The surface this nanobody covers is a patch of strand, loop and helix on the MGS-like domain of the carbamoyl phosphate synthase large chain from Macrococcus caseolyticus. It mixes hydrophobic side chains with charged ones, several of them acidic. Every structure and every effect on binding described here comes from computation, not measurement.

Target: LQVKDHGTVLITVADKDKAEALGLAKRFHEVGYRIMATSGTAKLLKENDIPVVEVSKIGNEFNLLDVIRDGHVQIVINTMTKGKQIERDGFQIRRDSVDNGVPCLTSLDTARALLEVIESMTFNMNQM

Starting nanobody: EVQLVESGGGLVQAGGSLRLSCVASGIISDNIFMAWYRQPPGNERDWVATISTRLIKYADSVKGRFTVSRDNAKNTLYLQMNSLEPEDTATYYCWDFYSDIWGQGTLVTVSS

Predicted structure:
Amino acid sequence: LQVKDHGTVLITVADKDKAEALGLAKRFHEVGYRIMATSGTAKLLKENDIPVVEVSKIGNEFNLLDVIRDGHVQIVINTMTKGKQIERDGFQIRRDSVDNGVPCLTSLDTARALLEVIESMTFNMNQM
Amino acid sequence: EVQLVESGGGLVQAGGSLRLSCVASGIISDNIFMAWYRQPPGNERDWVATISTRLIKYADSVKGRFTVSRDNAKNTLYLQMNSLEPEDTATYYCWDFYSDIWGQGTLVTVSS
């Protein structure tokens, strides 16, 4: 078995993006990523039988920033759209991602493009 | 295959201490990200403490009484529980983030 462990992708997306994010999450899982997600996104993924660790499962006092700072997430997908609180949380996530060298993707189009590259690289590695 | 086996549970009087162990077998990530949970009788599983590479955090109900530590050489996670109270009675589980595997649990009973 040649399953590559690419690490963990953290997915937190707006409601309007959840259906498309579901498809992307499935594909990330298929290439070997663990999926971590916030409550609403995690619920959708669980309902569709995609393995996911909800952020709250790691403890009430751990938050998204702690997970990023401690190096447990390799890709962040965050599609902040509405509300001042949501915009503020998104800014903090992006800042901490940059400070820790974690790609933070703010659109699903960009996330899909990155995933296609990863899928191509994974396929090439398995053929070697 | 990753497996987690908890031990060290038992009956203890209020005010007493216990140390739980969680022995991991199989391949576990170099990064540490593990937690202790507990499930009181007839209740939902509650978070107790998490140990990660740079951070250790505790639920408010156990701060100052419980200490998490890990012995990497033995691949073992510990939960030192001091000043135990009857409300600490529960089955205690360890959990590993990278494998998303739970142990079978070890029962702790704290009597008055």

Residues are numbered sequentially along each chain, not by an antibody scheme. Each mutant is built on the best design so far, the incumbent, and compared with it.

## Mutant 1: S52->A + K57->S

Relative to the starting design, S52->A + K57->S is predicted to disfavor complex formation. In CDR2, S52 hydrogen-bonds to the target's D70, while K57 forms a salt bridge with target D66 and a hydrogen bond to the backbone of target E61. Alanine has no hydroxyl, and serine lacks lysine's reach and charge. The mutant finds no reliable pose, and either change could be responsible.

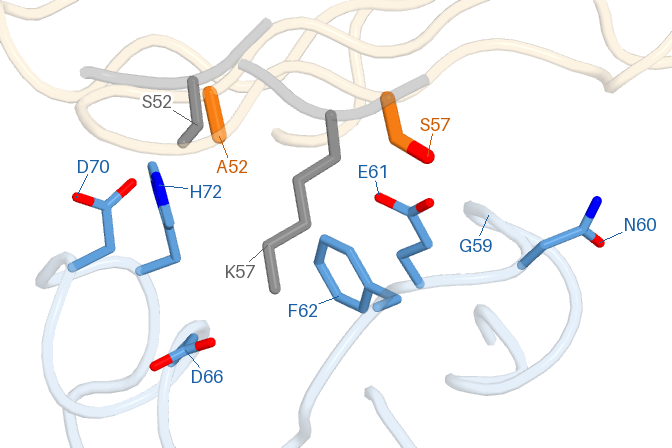
S52->A + K57->S, with old side chains in gray, new ones in orange and target residues, including E61, D66 and D70, in blue. Only one of the repeated predictions is pictured each time, with dashes for its possible hydrogen bonds; the text follows the consensus of the predictions, so the two can differ.

## Mutant 2: Y98->F

The predicted affinity with Y98->F about equals the incumbent's. Y98, in CDR3, lies against the target's R34 and H72 and hydrogen-bonds to the histidine. Phenylalanine gives up that bond but stays against H72, and its backbone bonds to R34. The hydroxyl looks dispensable in this pose. The starting design stays.

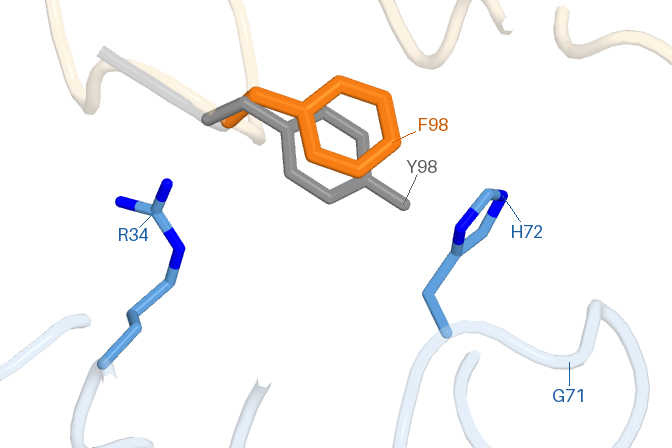
Y98->F beside target R34, G71 and H72.

## Mutant 3: Y98->K

My read on Y98->K: probably no real difference in predicted affinity. With the ring gone, position 98 keeps only a backbone hydrogen bond to target R34. The binder's N31 picks up contacts with target D70 and H72, which may compensate. The incumbent is unchanged.

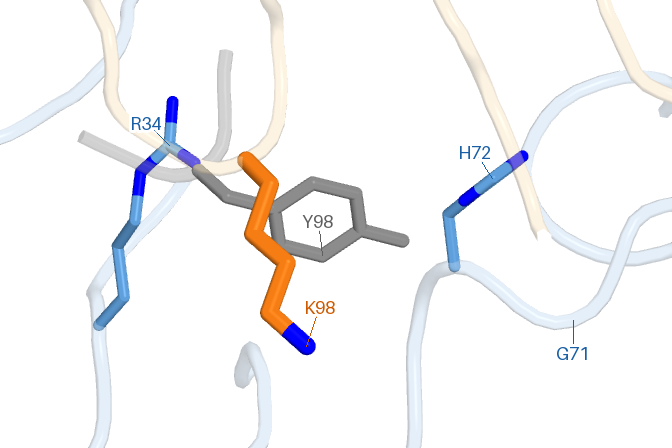
Y98->K with target R34, G71 and H72.

## Mutant 4: F33->V

F33->V is likely a large improvement in predicted binding, and it becomes the incumbent. In CDR1, F33 rests on the target's I58, F62 and H72. Valine keeps F62 and H72, lets go of I58, and the pose shifts.

The binder's Y37 trades a bond to the target's K57 backbone for one to E61. The binder's own K57 gains a bond to the backbone of target N60, and its N31 settles against H72. I infer that the bulky ring was holding the nanobody out of a better fit.

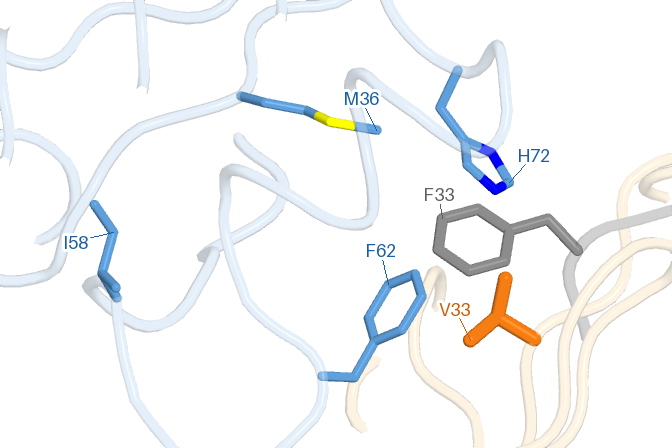
F33->V among target M36, I58, F62 and H72.

## Mutant 5: L55->I

Relative to the incumbent, L55->I seems to leave predicted complex formation unaffected. Both isomers at this CDR2 position lie against target F62, D66 and D70, so moving the branch point appears to matter little. Leucine stays.

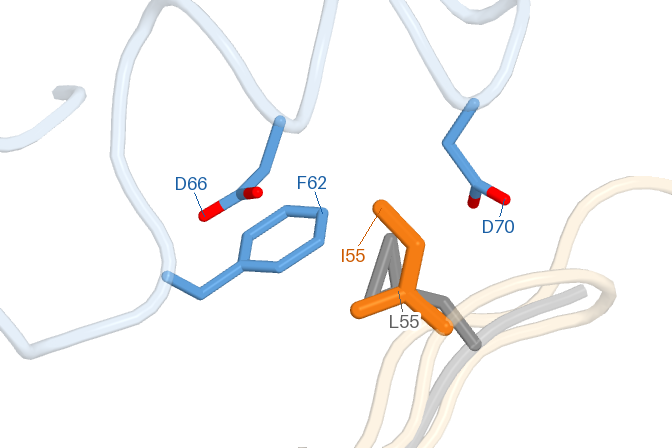
L55->I next to target F62, D66 and D70.

## Mutant 6: N31->S + V33->D

The predicted affinity with N31->S + V33->D trails the incumbent's by a wide margin, and no convincing pose emerges. The binder's N31 normally hydrogen-bonds to target H72, and its V33 sits on F62 and H72. Serine may be too short for that bond, while aspartate would press a charge against an aromatic ring. Either could do the damage.

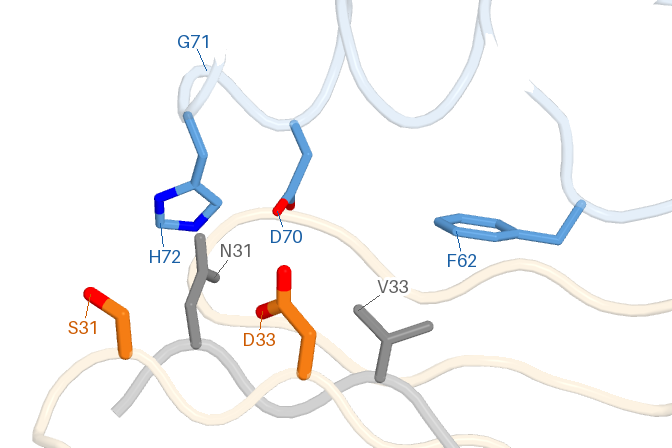
N31->S + V33->D near target F62, D70, G71 and H72.

## Mutant 7: R54->N + K57->D

My read on R54->N + K57->D: probably a heavy loss in predicted affinity. The binder's R54 lies along target D70 and bonds to its backbone. Its K57 bonds to the backbones of target N60 and E61 and pairs with D66. The mutant removes both positive charges and adds a negative one facing an acidic patch, a plausible reason it has no dependable pose.

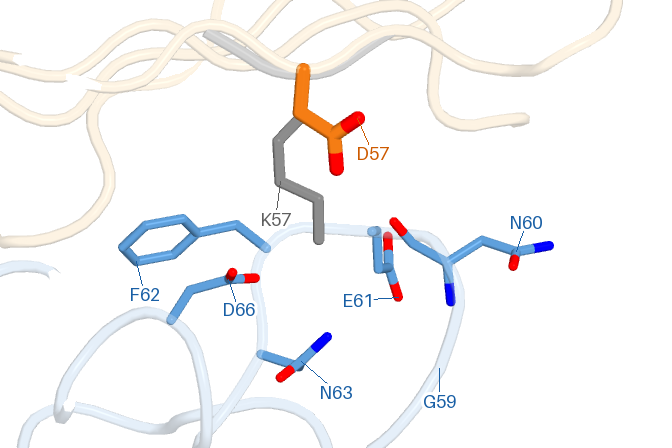
K57->D, laid onto the earlier design's pose, with target N60, E61 and D66.

## Mutant 8: T50->E + K57->N

T50->E + K57->N is likely a major setback for predicted binding, with no credible pose. In CDR2, T50 touches target F62, an unwelcoming neighbor for glutamate. Asparagine at binder position 57 can donate hydrogen bonds, but it is short and cannot form the salt bridge to target D66. The two effects can't be separated here.

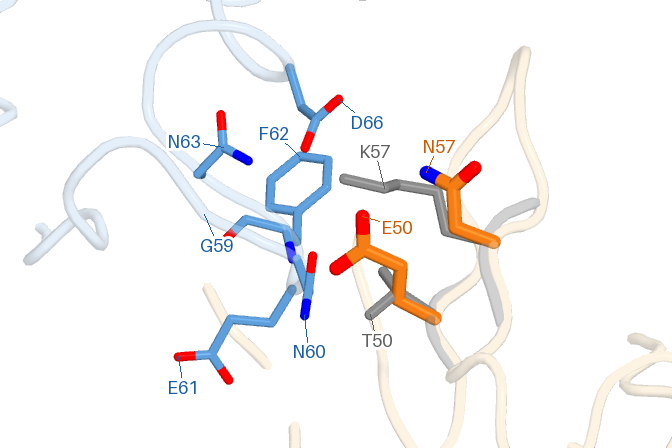
T50->E + K57->N, laid onto the earlier design's pose, near target E61, F62 and D66.

## Mutant 9: R54->Q + F97->W

Relative to the incumbent, R54->Q + F97->W is predicted to strongly disfavor complex formation. In CDR3, F97 nestles among the target's M36, V53, V55, F62 and V67. Tryptophan keeps them all, reaches H72 and bonds to the backbone of target E54. The binder's new Q54 still holds target D70.

The contacts don't explain the loss. Crowding by the larger ring or the missing positive charge might.

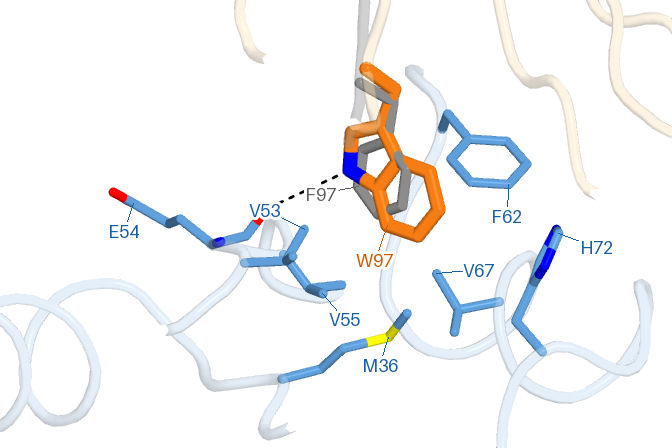
F97->W among target M36, V53, E54, V55, F62, V67 and H72.

## Mutant 10: K57->I

The predicted affinity with K57->I falls far below the incumbent's, and the model cannot place the binder with confidence. This time the binder's lysine changes alone. Isoleucine can neither bond to the target's N60 and E61 backbones nor pair with D66. The charged amine looks essential, which fits the earlier mutants carrying serine, aspartate or asparagine here.

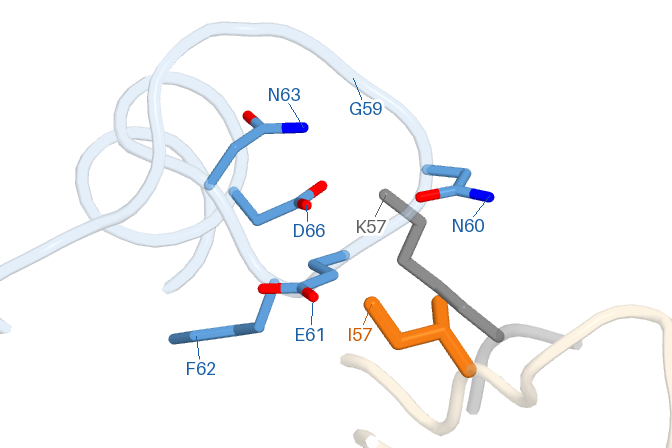
K57->I facing target N60, E61, F62 and D66.

## Mutant 11: Y98->R

My read on Y98->R: probably a steep drop in predicted affinity. The binder's Y98 now covers target R34, M36, V53 and H72. Arginine abandons that packing and finds a salt bridge with target D5, but puts its charge near target R34. The pose shifts, and the binder loses V33's contact with F62 and Y37's bond to E61.

Lysine was tolerated here before F33->V, so charge alone is an incomplete explanation. The ring may matter more in the newer pose.

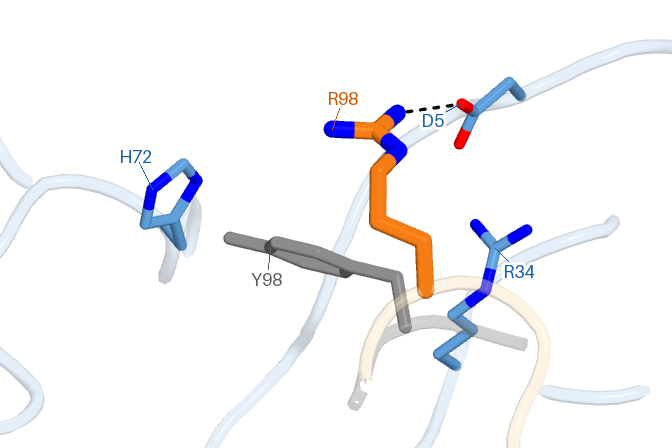
Y98->R with target D5, R34 and H72, the old binder laid onto the new pose.

## Mutant 12: V33->A + R54->Y

V33->A + R54->Y is likely a setback for predicted binding. Alanine still touches target F62 but no longer H72, and the binder's N31 and Y98 also lose contacts with that histidine. Tyrosine stays on target D70, without arginine's charge. New contacts, including a salt bridge from binder D30 to target R34, evidently don't make up the difference.

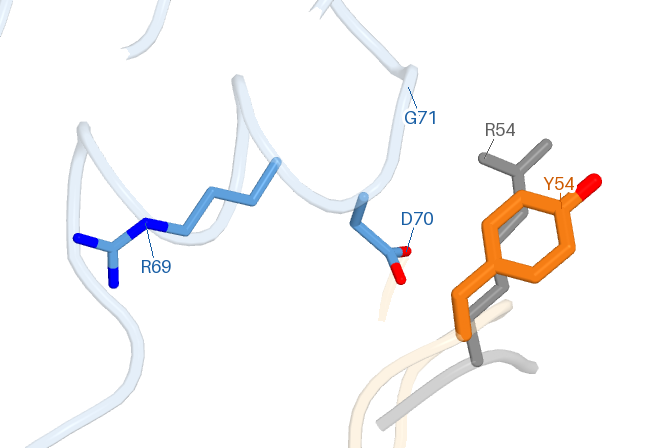
R54->Y beside target R69, D70 and G71.

## Mutant 13: I32->F + T53->N

Relative to the incumbent, I32->F + T53->N is predicted to favor complex formation, and both changes carry forward. Neither I32 in CDR1 nor T53 in CDR2 has a steady target contact. Afterward, F32 only grazes target H72 and N53 still has none. The contacts don't account for the gain; an effect on loop shape is only a guess.

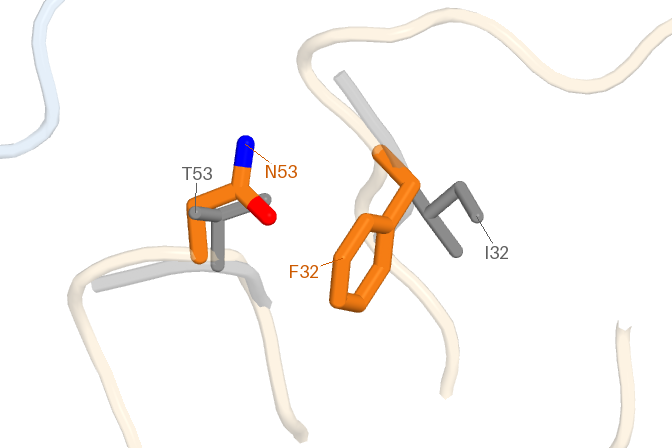
I32->F + T53->N, with no target residue close enough to be drawn.

## Mutant 14: N31->A + Y98->H

The predicted affinity with N31->A + Y98->H lags far behind the incumbent's. The binder's N31 bonds to target H72 and the G71 backbone, whereas alanine scarcely brushes H72. Histidine at 98 bonds to target R34 and still touches H72, but loses M36 and tyrosine's bond to H72. Loosening the hold on H72 from both sides may be the problem.

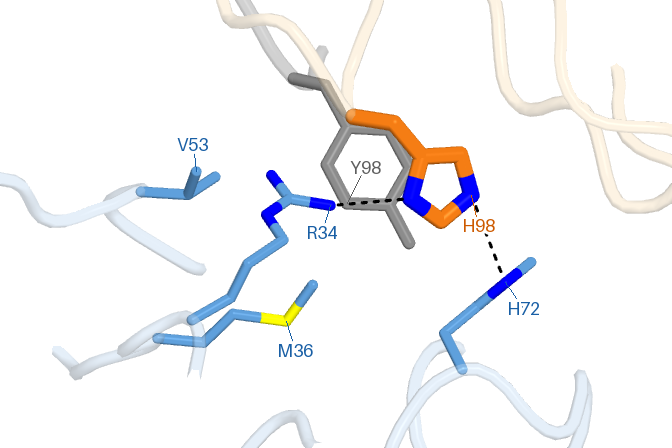
Y98->H with target R34, M36, V53 and H72.

## Mutant 15: S52->I + L55->F

My read on S52->I + L55->F: probably a large loss in predicted affinity. The binder adopts a different pose. Its I52 cannot make serine's bond to target D70 and lies instead on target V53, F62 and H72. Its F55 keeps F62 but loses D66. The added bulk may not fit the original arrangement.

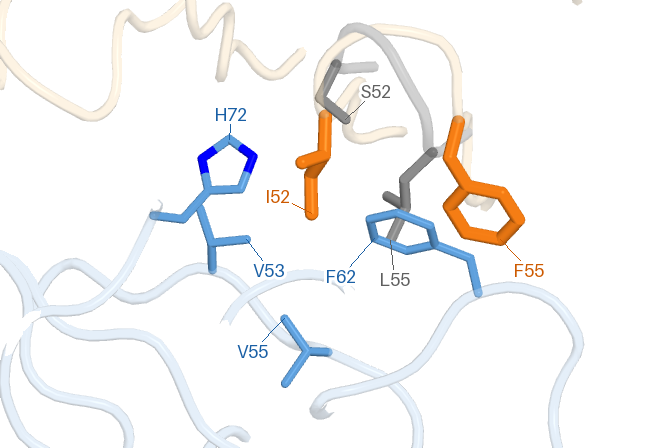
S52->I + L55->F with target V53, V55, F62 and H72, the old binder laid onto the new pose.

## Mutant 16: R54->I + Y98->F

R54->I + Y98->F is likely a step back in predicted binding. Isoleucine stays against target D70 but drops arginine's bonds to the R69 and D70 backbones. Phenylalanine keeps tyrosine's packing without the bond to target H72, and binder N31 loses H72 too. Y98->F was harmless earlier, which casts suspicion on R54->I, though the pose has since moved.

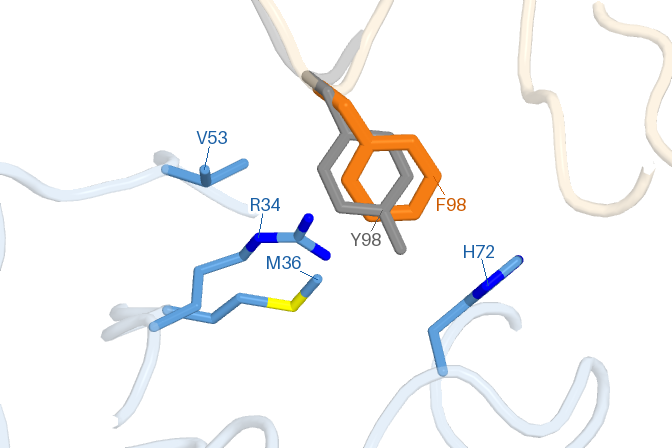
Y98->F against target R34, M36, V53 and H72.

## Mutant 17: V33->F + L55->I

Relative to the incumbent, V33->F + L55->I is predicted to sharply disfavor complex formation. The restored ring reaches target I58 again and the pose shifts, costing binder N31 its hold on H72 and binder Y37 its bond to E61. Isoleucine keeps target F62 and D66 and adds D70. Since L55->I alone was neutral, the ring is the likelier cause.

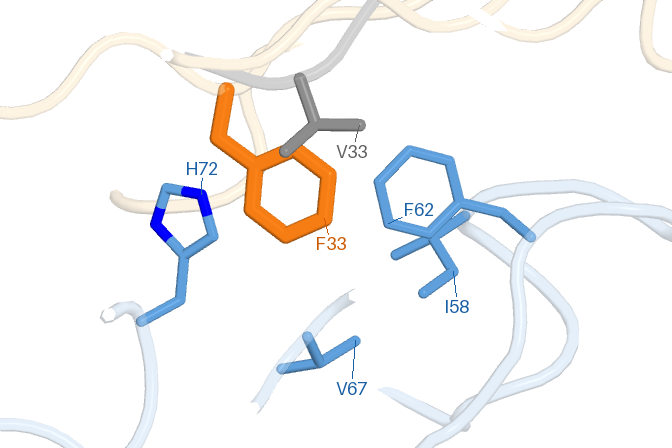
V33->F among target I58, F62, V67 and H72.

## Mutant 18: L55->I + D100->N

The predicted affinity with L55->I + D100->N exceeds the incumbent's, and both changes are kept. Isoleucine stays on target D66 and trades F62 for D70. In CDR3, D100 has no steady contact by now, despite its salt bridge to target K57 in the starting design, and asparagine makes none either.

The contacts offer no clear explanation. Shedding a negative charge may suit this acidic surface, but D100->N is never tried alone.

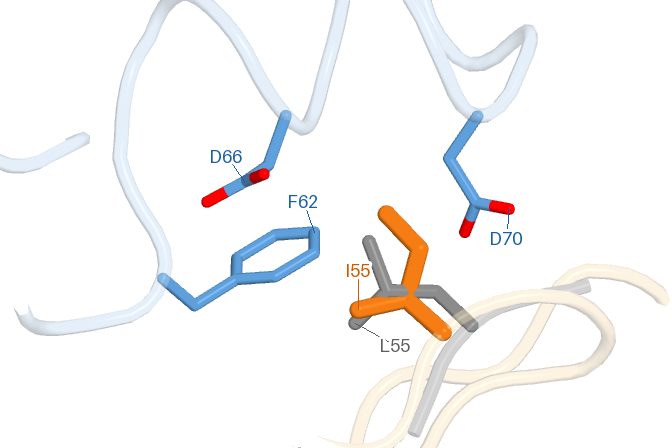
L55->I beside target F62, D66 and D70.

## What this target wants

The best design overall is mutant 18, which carries I32->F + F33->V + T53->N + L55->I + D100->N. Its interface is modelled with confidence, and it is predicted to bind far better than the start.

Final nanobody: EVQLVESGGGLVQAGGSLRLSCVASGIISDNFVMAWYRQPPGNERDWVATISNRIIKYADSVKGRFTVSRDNAKNTLYLQMNSLEPEDTATYYCWDFYSNIWGQGTLVTVSS

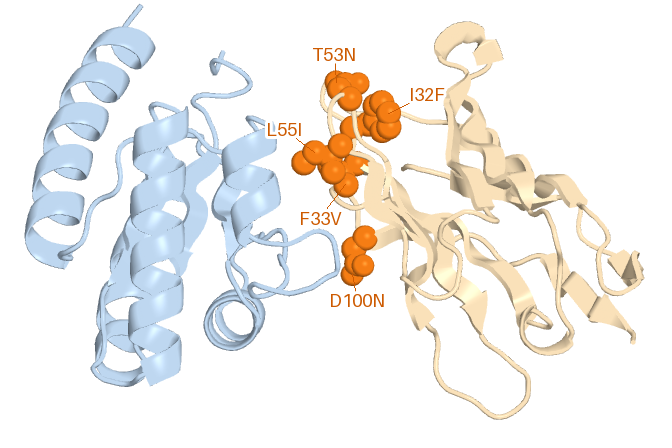
The whole final complex, with the target in pale blue, the binder in pale orange and side chains that differ from the start as orange spheres.

The predictions favor a modest hydrophobic side chain at binder position 33, with valine resting on target F62 and H72. Beside it, the binder's F97 fills the hydrophobic patch around target M36, V53, V55 and V67, while its Y98 and N31 hold H72.

On the acidic side, they favor lysine at binder position 57, which pairs with target D66 and bonds to the N60 and E61 backbones. The binder's S52 and R54 engage target D70, and its Y37 bonds to E61. Leucine or isoleucine suits binder position 55. Every mutant replacing S52 or R54 does worse, though always with a second change.

The predictions argue most clearly against replacing the binder's K57, putting phenylalanine at 33 or putting arginine at 98. More tentatively, they discourage acidic side chains facing target F62 or D66, and extra bulk at binder positions 52, 55 and 97.